Nanobody Variants Against an SPOR Domain-Containing Protein

The target is an SPOR domain-containing protein from an Acidobacteriota bacterium.

Target sequence, numbered from its first residue: MTISCFAATEAQIQSISEGVKRAGLYDRYKERVYGEHIMITVQTRTFNERETVKTILRQAGIAEYIYEEENAA

Starting nanobody, also numbered sequentially from its first residue: QVQLVESGGGSVQAGGSLRLSCAASGSDFVILRMGWYRQAPGKQRELVAAIYDYGDIKYADFVKGRFTISRDNAKNTVYLQMNSLKPEDTAVYYCKARIVLLSGGYRPNDYWGQGTQVTVSS

Backbone model:
């Protein structure tokens, strides 16, 4: 499962990226730029990882995020 | 705001090959994942192949290595290379993409193409 959000400020990006590094998840962290929009995605494999990432996003001031499930076909 | 257009369908003999393309067009969108589904007459639509955000790929069991999905991010296009085609592969093939519109509230939605016919004769 991946969790994605759009960050509005450099402070949010730094807060999220540092939180993800501290959680040991930075090898599954991605930033993508679409014009003025910055999308952050973190790949999670467990319920605890998902809850950790949600907490990081909430602490950074992210109100809404996107879940995408990675299913077998 | 976003349209998916399939191309590359047609008729071939069994053992032949076809390459399907699906291009996403519009403004200010992000593709989260893309895939191919098919529907034969009298059957339900079924997954064929999907390519996900981190590059993970899923194939239906019936594909058995005969089909390859790939994506060209610069063109917002997904491809399905179909080799060793069988009569049972005859179906309408649909492109599906999960897309976020950047002019909206960043809420993802599913979009479908119009479908392209694949006919494999014995």
């Amino acid at each position: 499962m991946t969790i994605s959000c759009f960050a509005a400020t450099e402070a949010q990006i730094q807060s999220i990226s540092e939180g993800v590094k501290r959680a040991g998840l930075y090898d599954r962290y991605k930033e993508r730029v679409y014009g003025e929009h910055i999308m952050i995605t973190v790949q999670t494999r467990t319920f605890n990882e998902r809850e950790t990432v949600k907490t990081i996003l909430r602490q950074a001031g992210i109100a809404e995020y996107i879940y995408e499930e990675e299913n077998a076909a | 705001q976003v349209q998916l257009v399939e191309s590359g369908g047609g008729s071939v003999q069994a053992g032949g090959s076809l390459r399907l393309s699906c291009a996403a067009s519009g403004s200010d969108f992000v593709i989260l994942r893309m895939g191919w589904y098919r529907q034969a007459p009298g059957k339900q639509r079924e997954l064929v192949a999907a390519i996900y955000d981190y590059g993970d790929i899923k194939y239906a069991d019936f594909v058995k290595g005969r089909f390859t999905i790939s994506r060209d991010n610069a063109k917002n296009t997904v491809y399905l290379q179909m080799n060793s085609l069988k009569p049972e592969d005859t179906a309408v093939y649909y492109c599906k993409a999960r897309i976020v519109l950047l002019s909206g509230g960043y809420r993802p939605n599913d979009y479908w193409g119009q479908g392209t016919q694949v006919t494999v004769s014995s």

The structures and binding effects described here are all computed; none has been measured.

1. The starting nanobody serves as the first template. Following Y54A in CDR2 with L102E and Y106F in CDR3, the binder–target complex shows strongly impaired binding in the prediction. In the template, binder Tyr54 packs against target Thr2, Arg28, Lys30, Thr41 and Gln43, and its side chain hydrogen-bonds to the backbone of Arg28 and Thr41. Leu102 sits against Phe6, Tyr34 and His37, while Tyr106 packs on Phe6 and His37 and hydrogen-bonds to His37. The variant's own contacts cannot be modelled reliably. One plausible reason for the loss is that alanine is too small to replace Tyr54's broad contact. The template stays as it was.

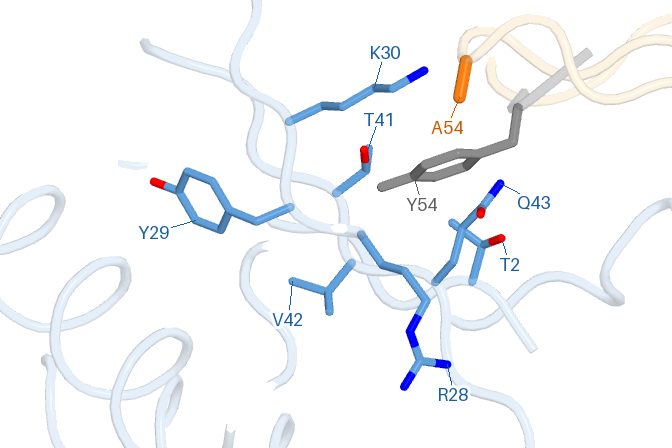
Close-up of Y54A, with the old side chain gray, the new one orange and target residues including Thr2, Arg28, Lys30, Thr41 and Gln43 blue. In every panel, a dashed line is a polar contact in that particular model; the discussion ignores those that don't recur across predictions.

2. Introduced into the binder, Y52M and D56I in CDR2 and P108A in CDR3 give a predicted affinity that is conserved. Tyr52 packs on target Glu70, and Met52 does the same. Asp56 lies close to Glu70, an unfavorable pairing of like charges; Ile56 packs on that residue instead. Against this, Ala108 makes only slight contact with Ile66, where Pro108 packed, and framework Leu47 loses its contact with Ala73. Small gains and losses may simply cancel. With no improvement, none of the three substitutions is carried forward.

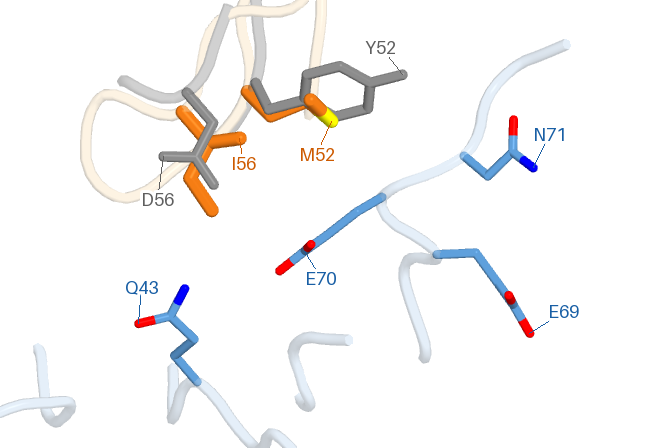
Close-up of Y52M and D56I near target residues Gln43, Glu69, Glu70 and Asn71.

3. Once G105D and Y106A are made, both in CDR3, the interaction with the target is severely undermined, according to the model. Gly105 has only marginal contact with target Glu64 in the template, whereas Tyr106 packs on Phe6 and His37 and hydrogen-bonds to His37. No dependable contacts are available for the variant. Alanine has neither the ring nor the hydroxyl group of tyrosine, which probably costs binding, though the new acid near Glu64 could contribute too. The template is unchanged.

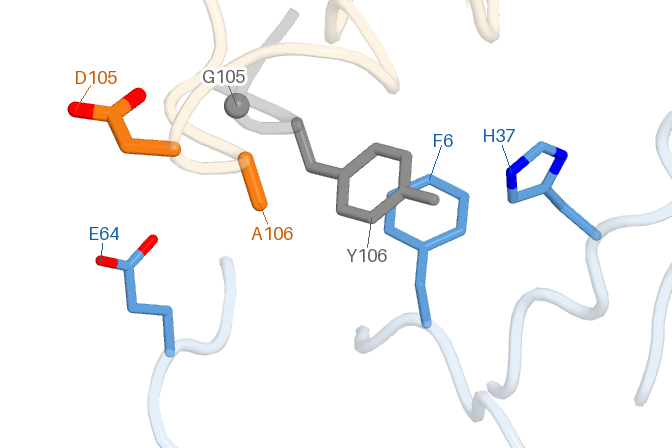
Close-up of G105D and Y106A near target residues Phe6, His37 and Glu64.

4. Carrying R33P in CDR1 with R98S and Y106Q in CDR3, the complex with the target is predicted to be less stable than the running best. Both arginines form salt bridges with target Glu68 in the template, and Arg98 also packs on it. Tyr106 holds its usual place against Phe6 and His37. The new contacts are too uncertain to read. Proline and serine are both uncharged, so the likely cost is the loss of two positive partners for Glu68, but the three effects cannot be separated. The template is retained.

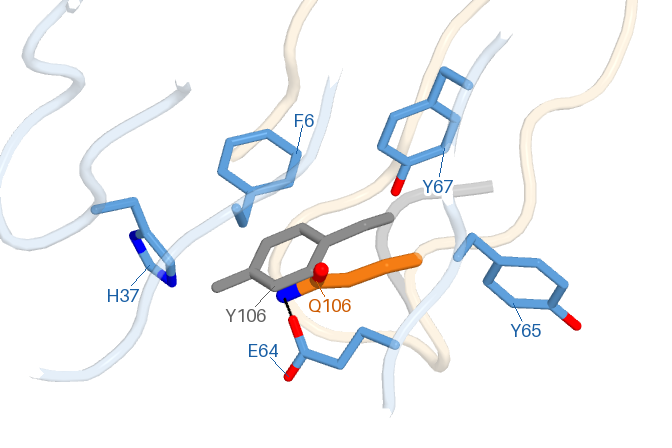
Close-up of Y106Q near target residues Phe6, His37, Glu64, Tyr65 and Tyr67.

5. With L32I in CDR1 and Y106N in CDR3, predicted binding comes out much weaker than for the running best. Leu32 packs on target Glu68, and isoleucine is a conservative replacement of similar size and greasiness. Y106N is the more drastic change: it replaces an aromatic residue packed on Phe6 and His37 with a small polar one. That makes it the likelier source of the loss, although the variant's contacts are not modelled with confidence and the pair was not split. Neither substitution enters the template.

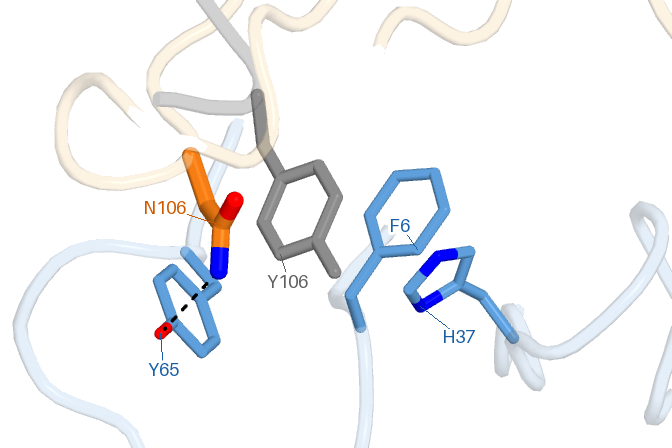
Close-up of Y106N near target residues Phe6, His37 and Tyr65.

6. Following D53M and Y54F, neighbors in CDR2, the binder–target complex shows impaired binding in the prediction. Asp53 forms a salt bridge with target Arg32, and Tyr54 packs across Thr2, Arg28, Lys30, Thr41 and Gln43. The replacement contacts are unclear. Methionine carries no charge, so it cannot pair with Arg32 as aspartate does, which may explain the drop. Phenylalanine keeps the aromatic ring but lacks the hydroxyl group; its separate effect is not shown here. The template remains the starting design.

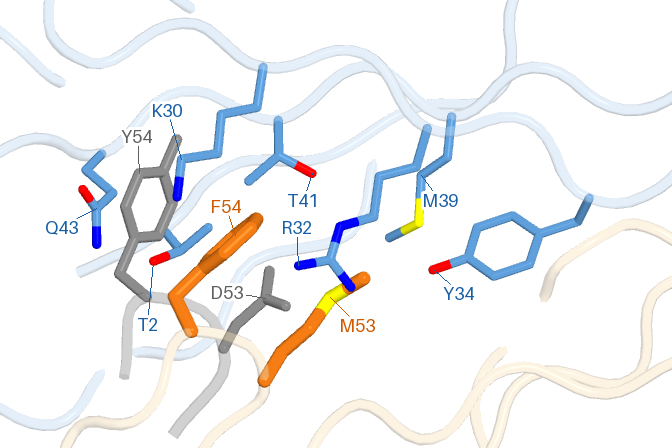
Close-up of D53M and Y54F near target residues including Thr2, Lys30, Arg32, Met39 and Gln43.

7. Introduced into the binder, Y52K, Y54D and Y59A, all in CDR2, give a modelled affinity that is conserved. Lys52 has no steady contact with the target, Asp54 only grazes Arg32, and position 59 makes no steady contact before or after. Leu32 also loses Glu68. In partial exchange, Val30 packs on Phe6, Ala50 on Ala73 and Arg107 on Glu64, and Asp56 no longer sits close to Glu70. These new contacts may compensate, but the loss of Tyr54's broad packing makes the result surprising, and the contacts do not fully explain it. The template does not change.

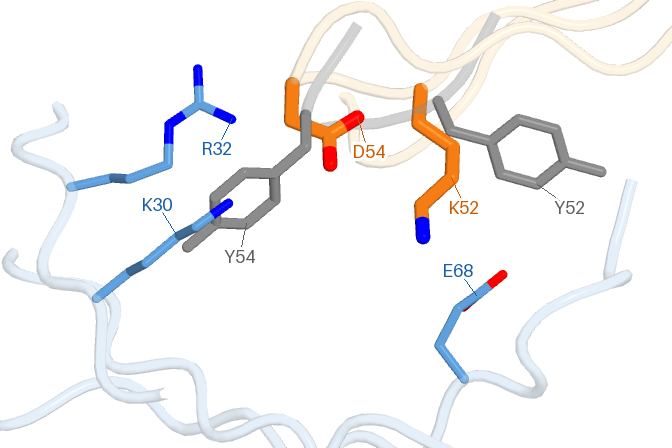
Close-up of Y52K and Y54D, with the old binder laid onto the new pose, near target residues Lys30, Arg32 and Glu68.

8. Once D53G and Y54L are made in CDR2 and L102H in CDR3, the interaction with the target is severely undermined in the computation. The template has Asp53 paired with target Arg32, Tyr54 spread over Thr2, Arg28, Lys30, Thr41 and Gln43, and Leu102 against Phe6, Tyr34 and His37. No trustworthy contacts replace these. Glycine has no side chain with which to keep the salt bridge, a probable part of the cost, but the other two substitutions may matter as much. All three are set aside.

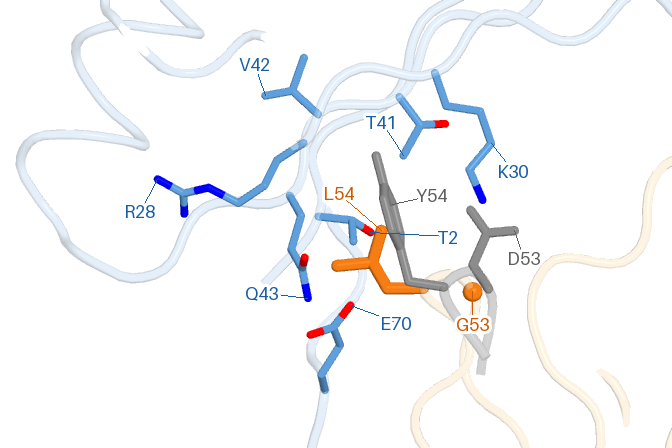
Close-up of D53G and Y54L, with the variant laid onto the earlier design's pose, near target residues including Thr2, Arg28, Lys30, Gln43 and Glu70.

9. Carrying F29Y in CDR1 and Y54F in CDR2, the complex with the target is predicted to be far more stable than the running best. Phe29 has no steady contact, and Tyr29 only grazes target Tyr34. Phe54 keeps all the packing of Tyr54 and adds Tyr29 and Val42 of the target, while giving up the side-chain hydrogen bonds to the backbone of Arg28 and Thr41. Asp53 gains a salt bridge with Lys30. The broader aromatic packing may outweigh the lost hydrogen bonds, but the two substitutions were not tested apart. Both enter the template.

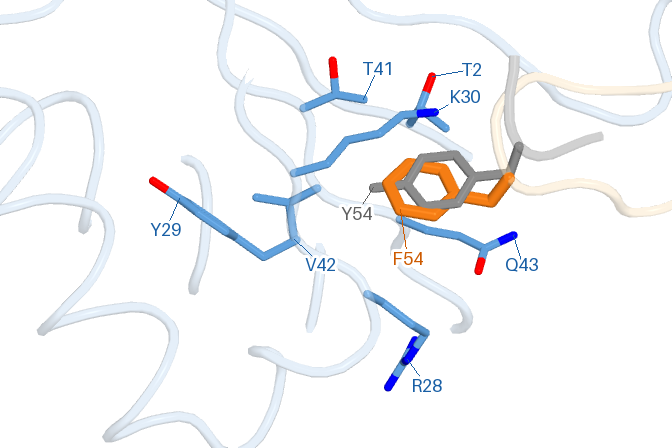
Close-up of Y54F near target residues Thr2, Arg28, Tyr29, Lys30, Thr41, Val42 and Gln43.

10. With R33T in CDR1 and P108L and D110T in CDR3, predicted binding comes out stronger than for the running best. Arg33's salt bridge with target Glu68 gives way to a hydrogen bond from Thr33. Pro108 packs on Ile66 and Glu68 in the template; Leu108 keeps only Ile66, but Val100 now packs there as well. Position 110 has no steady contact in either form. Greasy side chains gathered around Ile66 offer a reasonable explanation, though no single substitution can claim the gain. All three join F29Y and Y54F in the template.

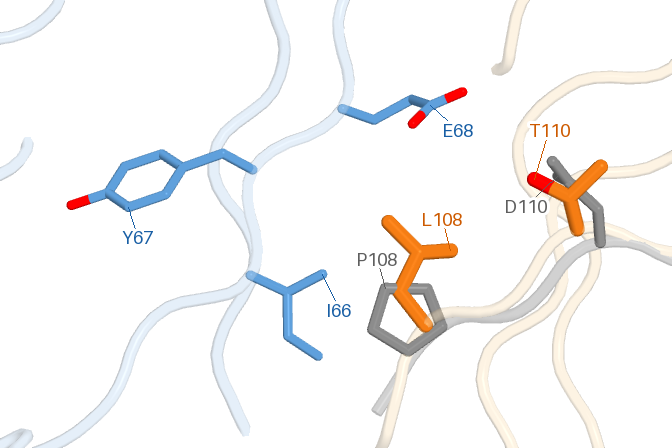
Close-up of P108L and D110T near target residues Ile66, Tyr67 and Glu68.

11. Following Y29F in CDR1 with V100A and Y106D in CDR3, the binder–target complex shows strongly impaired binding in the prediction. Y29F restores the starting residue at a position with no steady contact. Val100 packs on target Phe6 and Ile66, and Tyr106 on Phe6 and His37, with a hydrogen bond to His37. The variant's contacts are not reliably defined. Aspartate brings a charge to a place where an aromatic ring had packed, a likely though unproven cause. The template keeps Tyr29, Val100 and Tyr106.

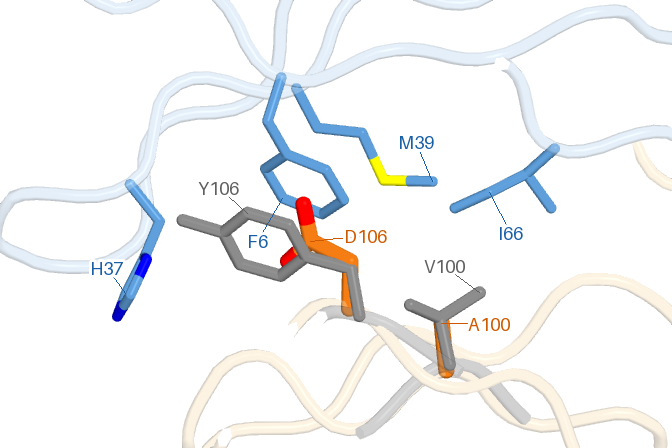
Close-up of V100A and Y106D, with the variant laid onto the earlier design's pose, near target residues Phe6, His37, Met39 and Ile66.

12. Introduced into the binder, Y52R in CDR2 and L108F in CDR3 give a predicted affinity that is badly compromised. In the current template Tyr52 packs on target Glu70, and its side chain hydrogen-bonds to that residue's backbone; Leu108 packs on Ile66. An arginine near Glu70 might look attractive on charge alone, and phenylalanine is still greasy, so simple chemistry does not foretell this result. With no confident view of the new contacts, the cause stays open. The template is unchanged.

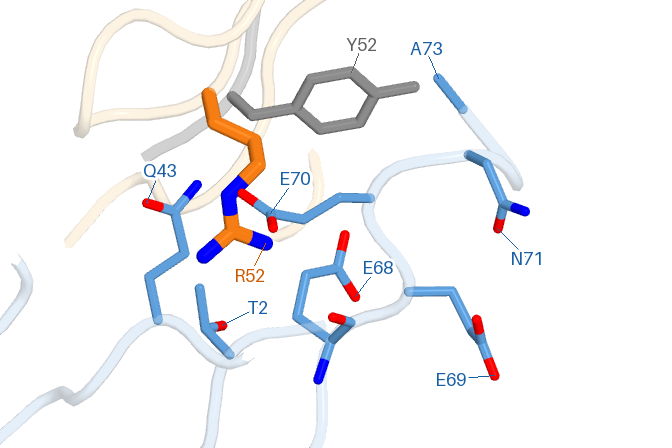
Close-up of Y52R, with the variant laid onto the earlier design's pose, near target residues including Gln43, Glu68, Glu69, Glu70 and Ala73.

13. Once D28N and T33D are made in CDR1 and D53M in CDR2, the interaction with the target is undermined, according to the model. Position 28 has no steady contact before or after. Thr33 loses its hydrogen bond to target Glu68, and Asp53 gives up salt bridges with Lys30 and Arg32, plus a backbone hydrogen bond to Lys30, for packing on Met39. The whole pose shifts, moving Leu32 from Glu68 to Tyr67 and Tyr52 from Glu70 to Glu69. Aspartate at 33 would face the like charge of Glu68, one possible reason among several. The template holds.

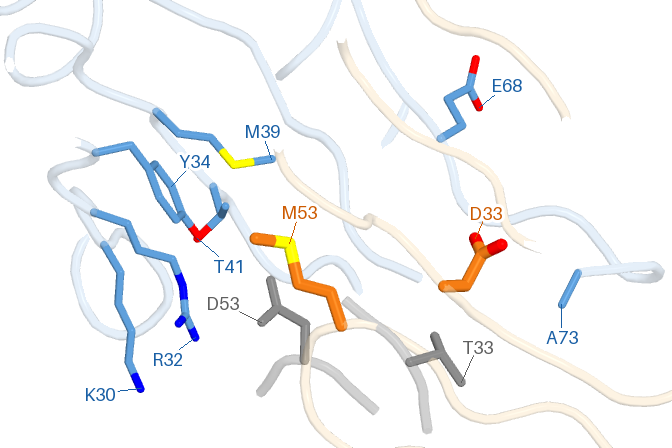
Close-up of T33D and D53M near target residues including Lys30, Arg32, Met39 and Glu68.

14. Carrying Y52N in CDR2 with R98M and Y106F in CDR3, the complex with the target is predicted to be far less stable than the running best. Asn52 leaves Glu70 and only brushes Thr2 and Gln43. Met98 still packs on Glu68 but, being uncharged, cannot keep the salt bridge. Phe106 packs on Ser4, Cys5, Phe6, Tyr65 and Ile66, yet loses His37. Asp56 gains a salt bridge with Arg45, which evidently does not compensate. The missing charge pair at Glu68 is a plausible contributor, not an isolated cause. None of these substitutions is kept.

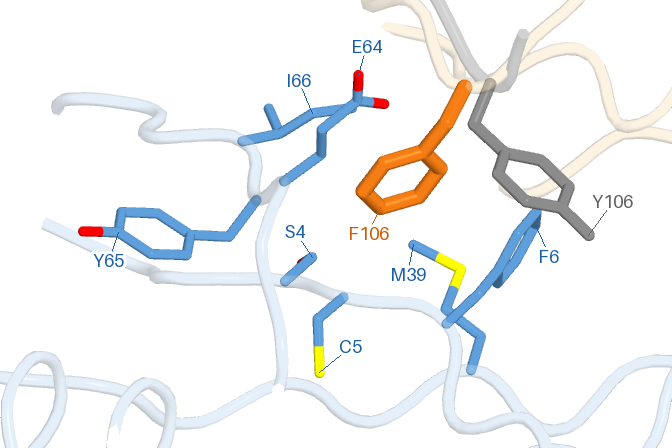
Close-up of Y106F near target residues including Cys5, Phe6, Met39, Tyr65 and Ile66.

15. With D53Q in CDR2 and R98E and L108P in CDR3, predicted binding comes out much weaker than for the running best. Gln53 loses the salt bridges with target Lys30 and Arg32, and its backbone now hydrogen-bonds to Glu69. Glu98 has no steady contact, where Arg98 had paired with Glu68. Pro108, the starting residue, packs on Tyr65 and Tyr67 rather than Ile66, and Val100 also leaves Ile66. Reversing the charge opposite Glu68 probably hurts, though the other losses may contribute. The template stays in place.

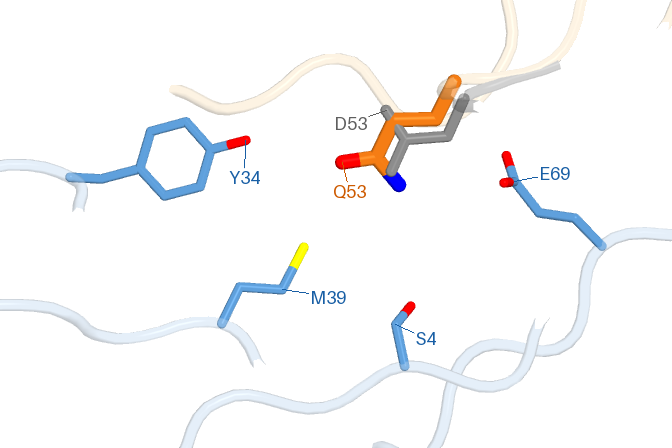
Close-up of D53Q, with the old binder laid onto the new pose, near target residues Ser4, Tyr34, Met39 and Glu69.

16. Following L32V in CDR1 with Y52W and F54Y in CDR2, the binder–target complex shows strongly impaired binding in the prediction. Val32 still packs on target Glu68. Trp52 still packs on Glu70 but loses the hydrogen bond to its backbone. Tyr54, the starting residue, now touches only Thr2 and Gln43, far fewer residues than Phe54, and Asp53 loses its salt bridge with Lys30. The shrunken packing at position 54 fits the poor outcome, but the three changes remain entangled. The template keeps Phe54.

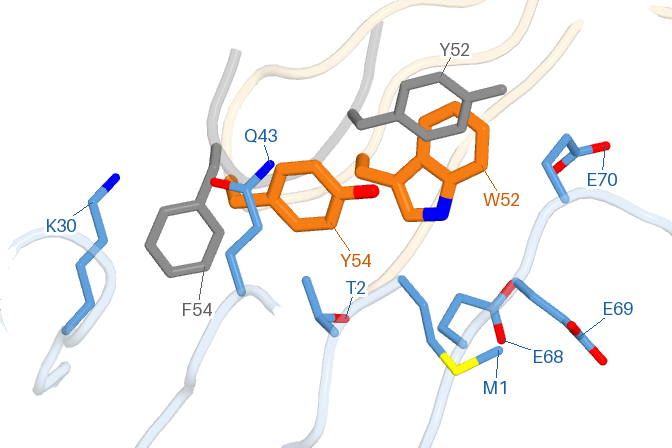
Close-up of Y52W and F54Y near target residues including Thr2, Lys30, Gln43, Glu68 and Glu70.

17. Introduced into the binder, Y52F in CDR2 and L102V in CDR3 give a modelled affinity that is compromised. Phe52 packs on target Glu70 and Ala73 but, without a hydroxyl group, cannot keep the side-chain hydrogen bond to the Glu70 backbone. Val102 retains Tyr34, adding a backbone hydrogen bond to it, but loses Phe6 and His37. Asp56 gains a salt bridge with Arg45. Valine's smaller side chain may leave the patch around Phe6 less well filled. Neither substitution is adopted.

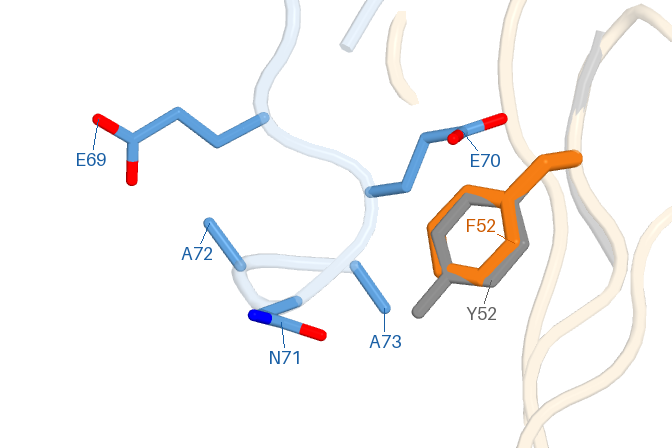
Close-up of Y52F near target residues Glu69, Glu70, Asn71, Ala72 and Ala73.

18. Once D53Q is made in CDR2 and Y106R and L108P in CDR3, the interaction with the target is severely undermined in the computation. The template's Asp53 pairs with target Lys30 and Arg32, Tyr106 packs on Phe6 and His37, and Leu108 packs on Ile66. The variant gives no dependable picture of what replaces them. Glutamine is polar but uncharged, so losing the attraction to two basic residues is one likely cost; the shares of Y106R and L108P are unknown. The template is untouched.

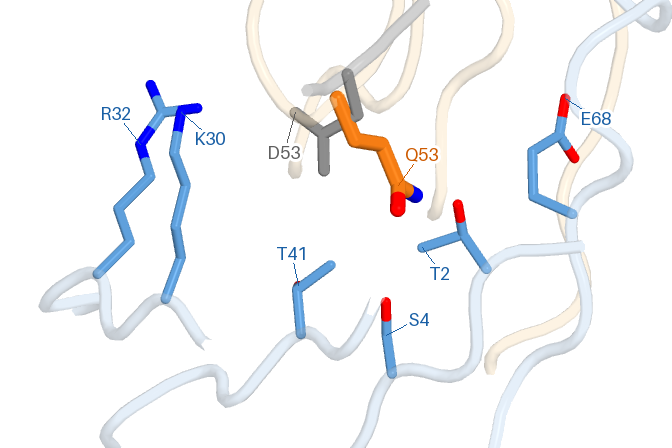
Close-up of D53Q near target residues including Ser4, Lys30, Arg32, Thr41 and Glu68.

19. Carrying V30Y and I31E, both in CDR1, the complex with the target is predicted to be far less stable than the running best. Tyr30 keeps Val30's packing on target Tyr34 and Met39 and adds Arg32. Ile31 only grazes Arg32, and Glu31 finds no steady contact at all. Since packing at position 30 grows and little is lost at 31, the contacts do not explain so large a drop. Val30 and Ile31 remain in the template.

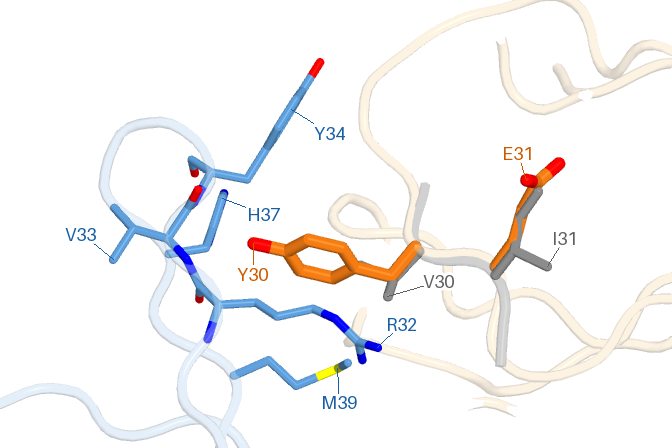
Close-up of V30Y and I31E near target residues Arg32, Val33, Tyr34, His37 and Met39.

The best design overall is therefore the template set by variant 10, which carries F29Y, R33T, Y54F, P108L and D110T. Its binding is predicted to be far stronger than that of the starting nanobody, with moderate confidence in the modelled interface.

Final nanobody sequence: QVQLVESGGGSVQAGGSLRLSCAASGSDYVILTMGWYRQAPGKQRELVAAIYDFGDIKYADFVKGRFTISRDNAKNTVYLQMNSLKPEDTAVYYCKARIVLLSGGYRLNTYWGQGTQVTVSS

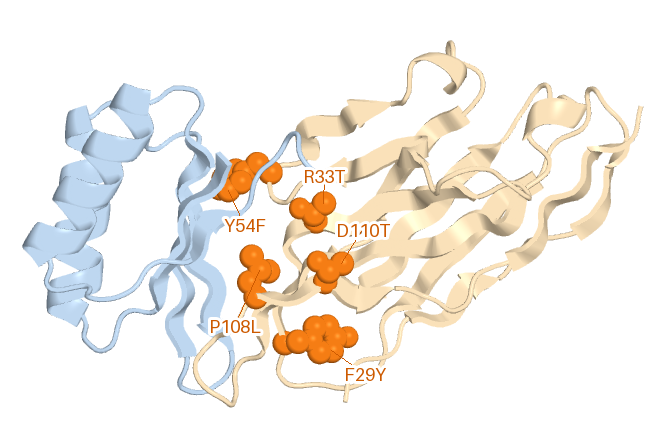
The whole final complex, with the target pale blue, the binder pale orange and the side chains that differ from the start shown as orange spheres.

What the predictions favor is a binder that matches three features of this target. The first is the strand surface around Thr2, Lys30, Thr41 and Gln43, where a broad aromatic residue at binder position 54 fits well. Phenylalanine appears in the best design, although its gain arrived together with F29Y, and the unexplained tolerance of Y54D warns against treating the position as settled. Beside it, Asp53 suits the basic pair Lys30 and Arg32; methionine, glycine and glutamine there all occur in weaker variants.

The second is the greasy and aromatic patch of Phe6, Tyr34, His37 and Ile66. It favors Val100, Leu102 and Tyr106. Every variant that alters one of these is predicted to be weaker, even when Tyr106 becomes phenylalanine, but always alongside other changes. Leucine at 108 belongs to the best design; alanine in place of the original proline made no clear difference in its combination.

The third is the acidic edge at Glu68 and Glu70. Arg98 supplies a matching charge, and its loss or reversal is best avoided. Position 33 accepts threonine, while proline and aspartate appear only in weaker variants. Leu32 is also worth keeping. Tyr52 serves the best design well; methionine and lysine were tolerated in the starting background, whereas asparagine, arginine, tryptophan and phenylalanine came with losses in the improved one. Finally, Val30 and Ile31 are safer left alone, even though the contacts do not say why. Because no substitution was tested singly, each of these preferences is a guide to the next design rather than a settled rule.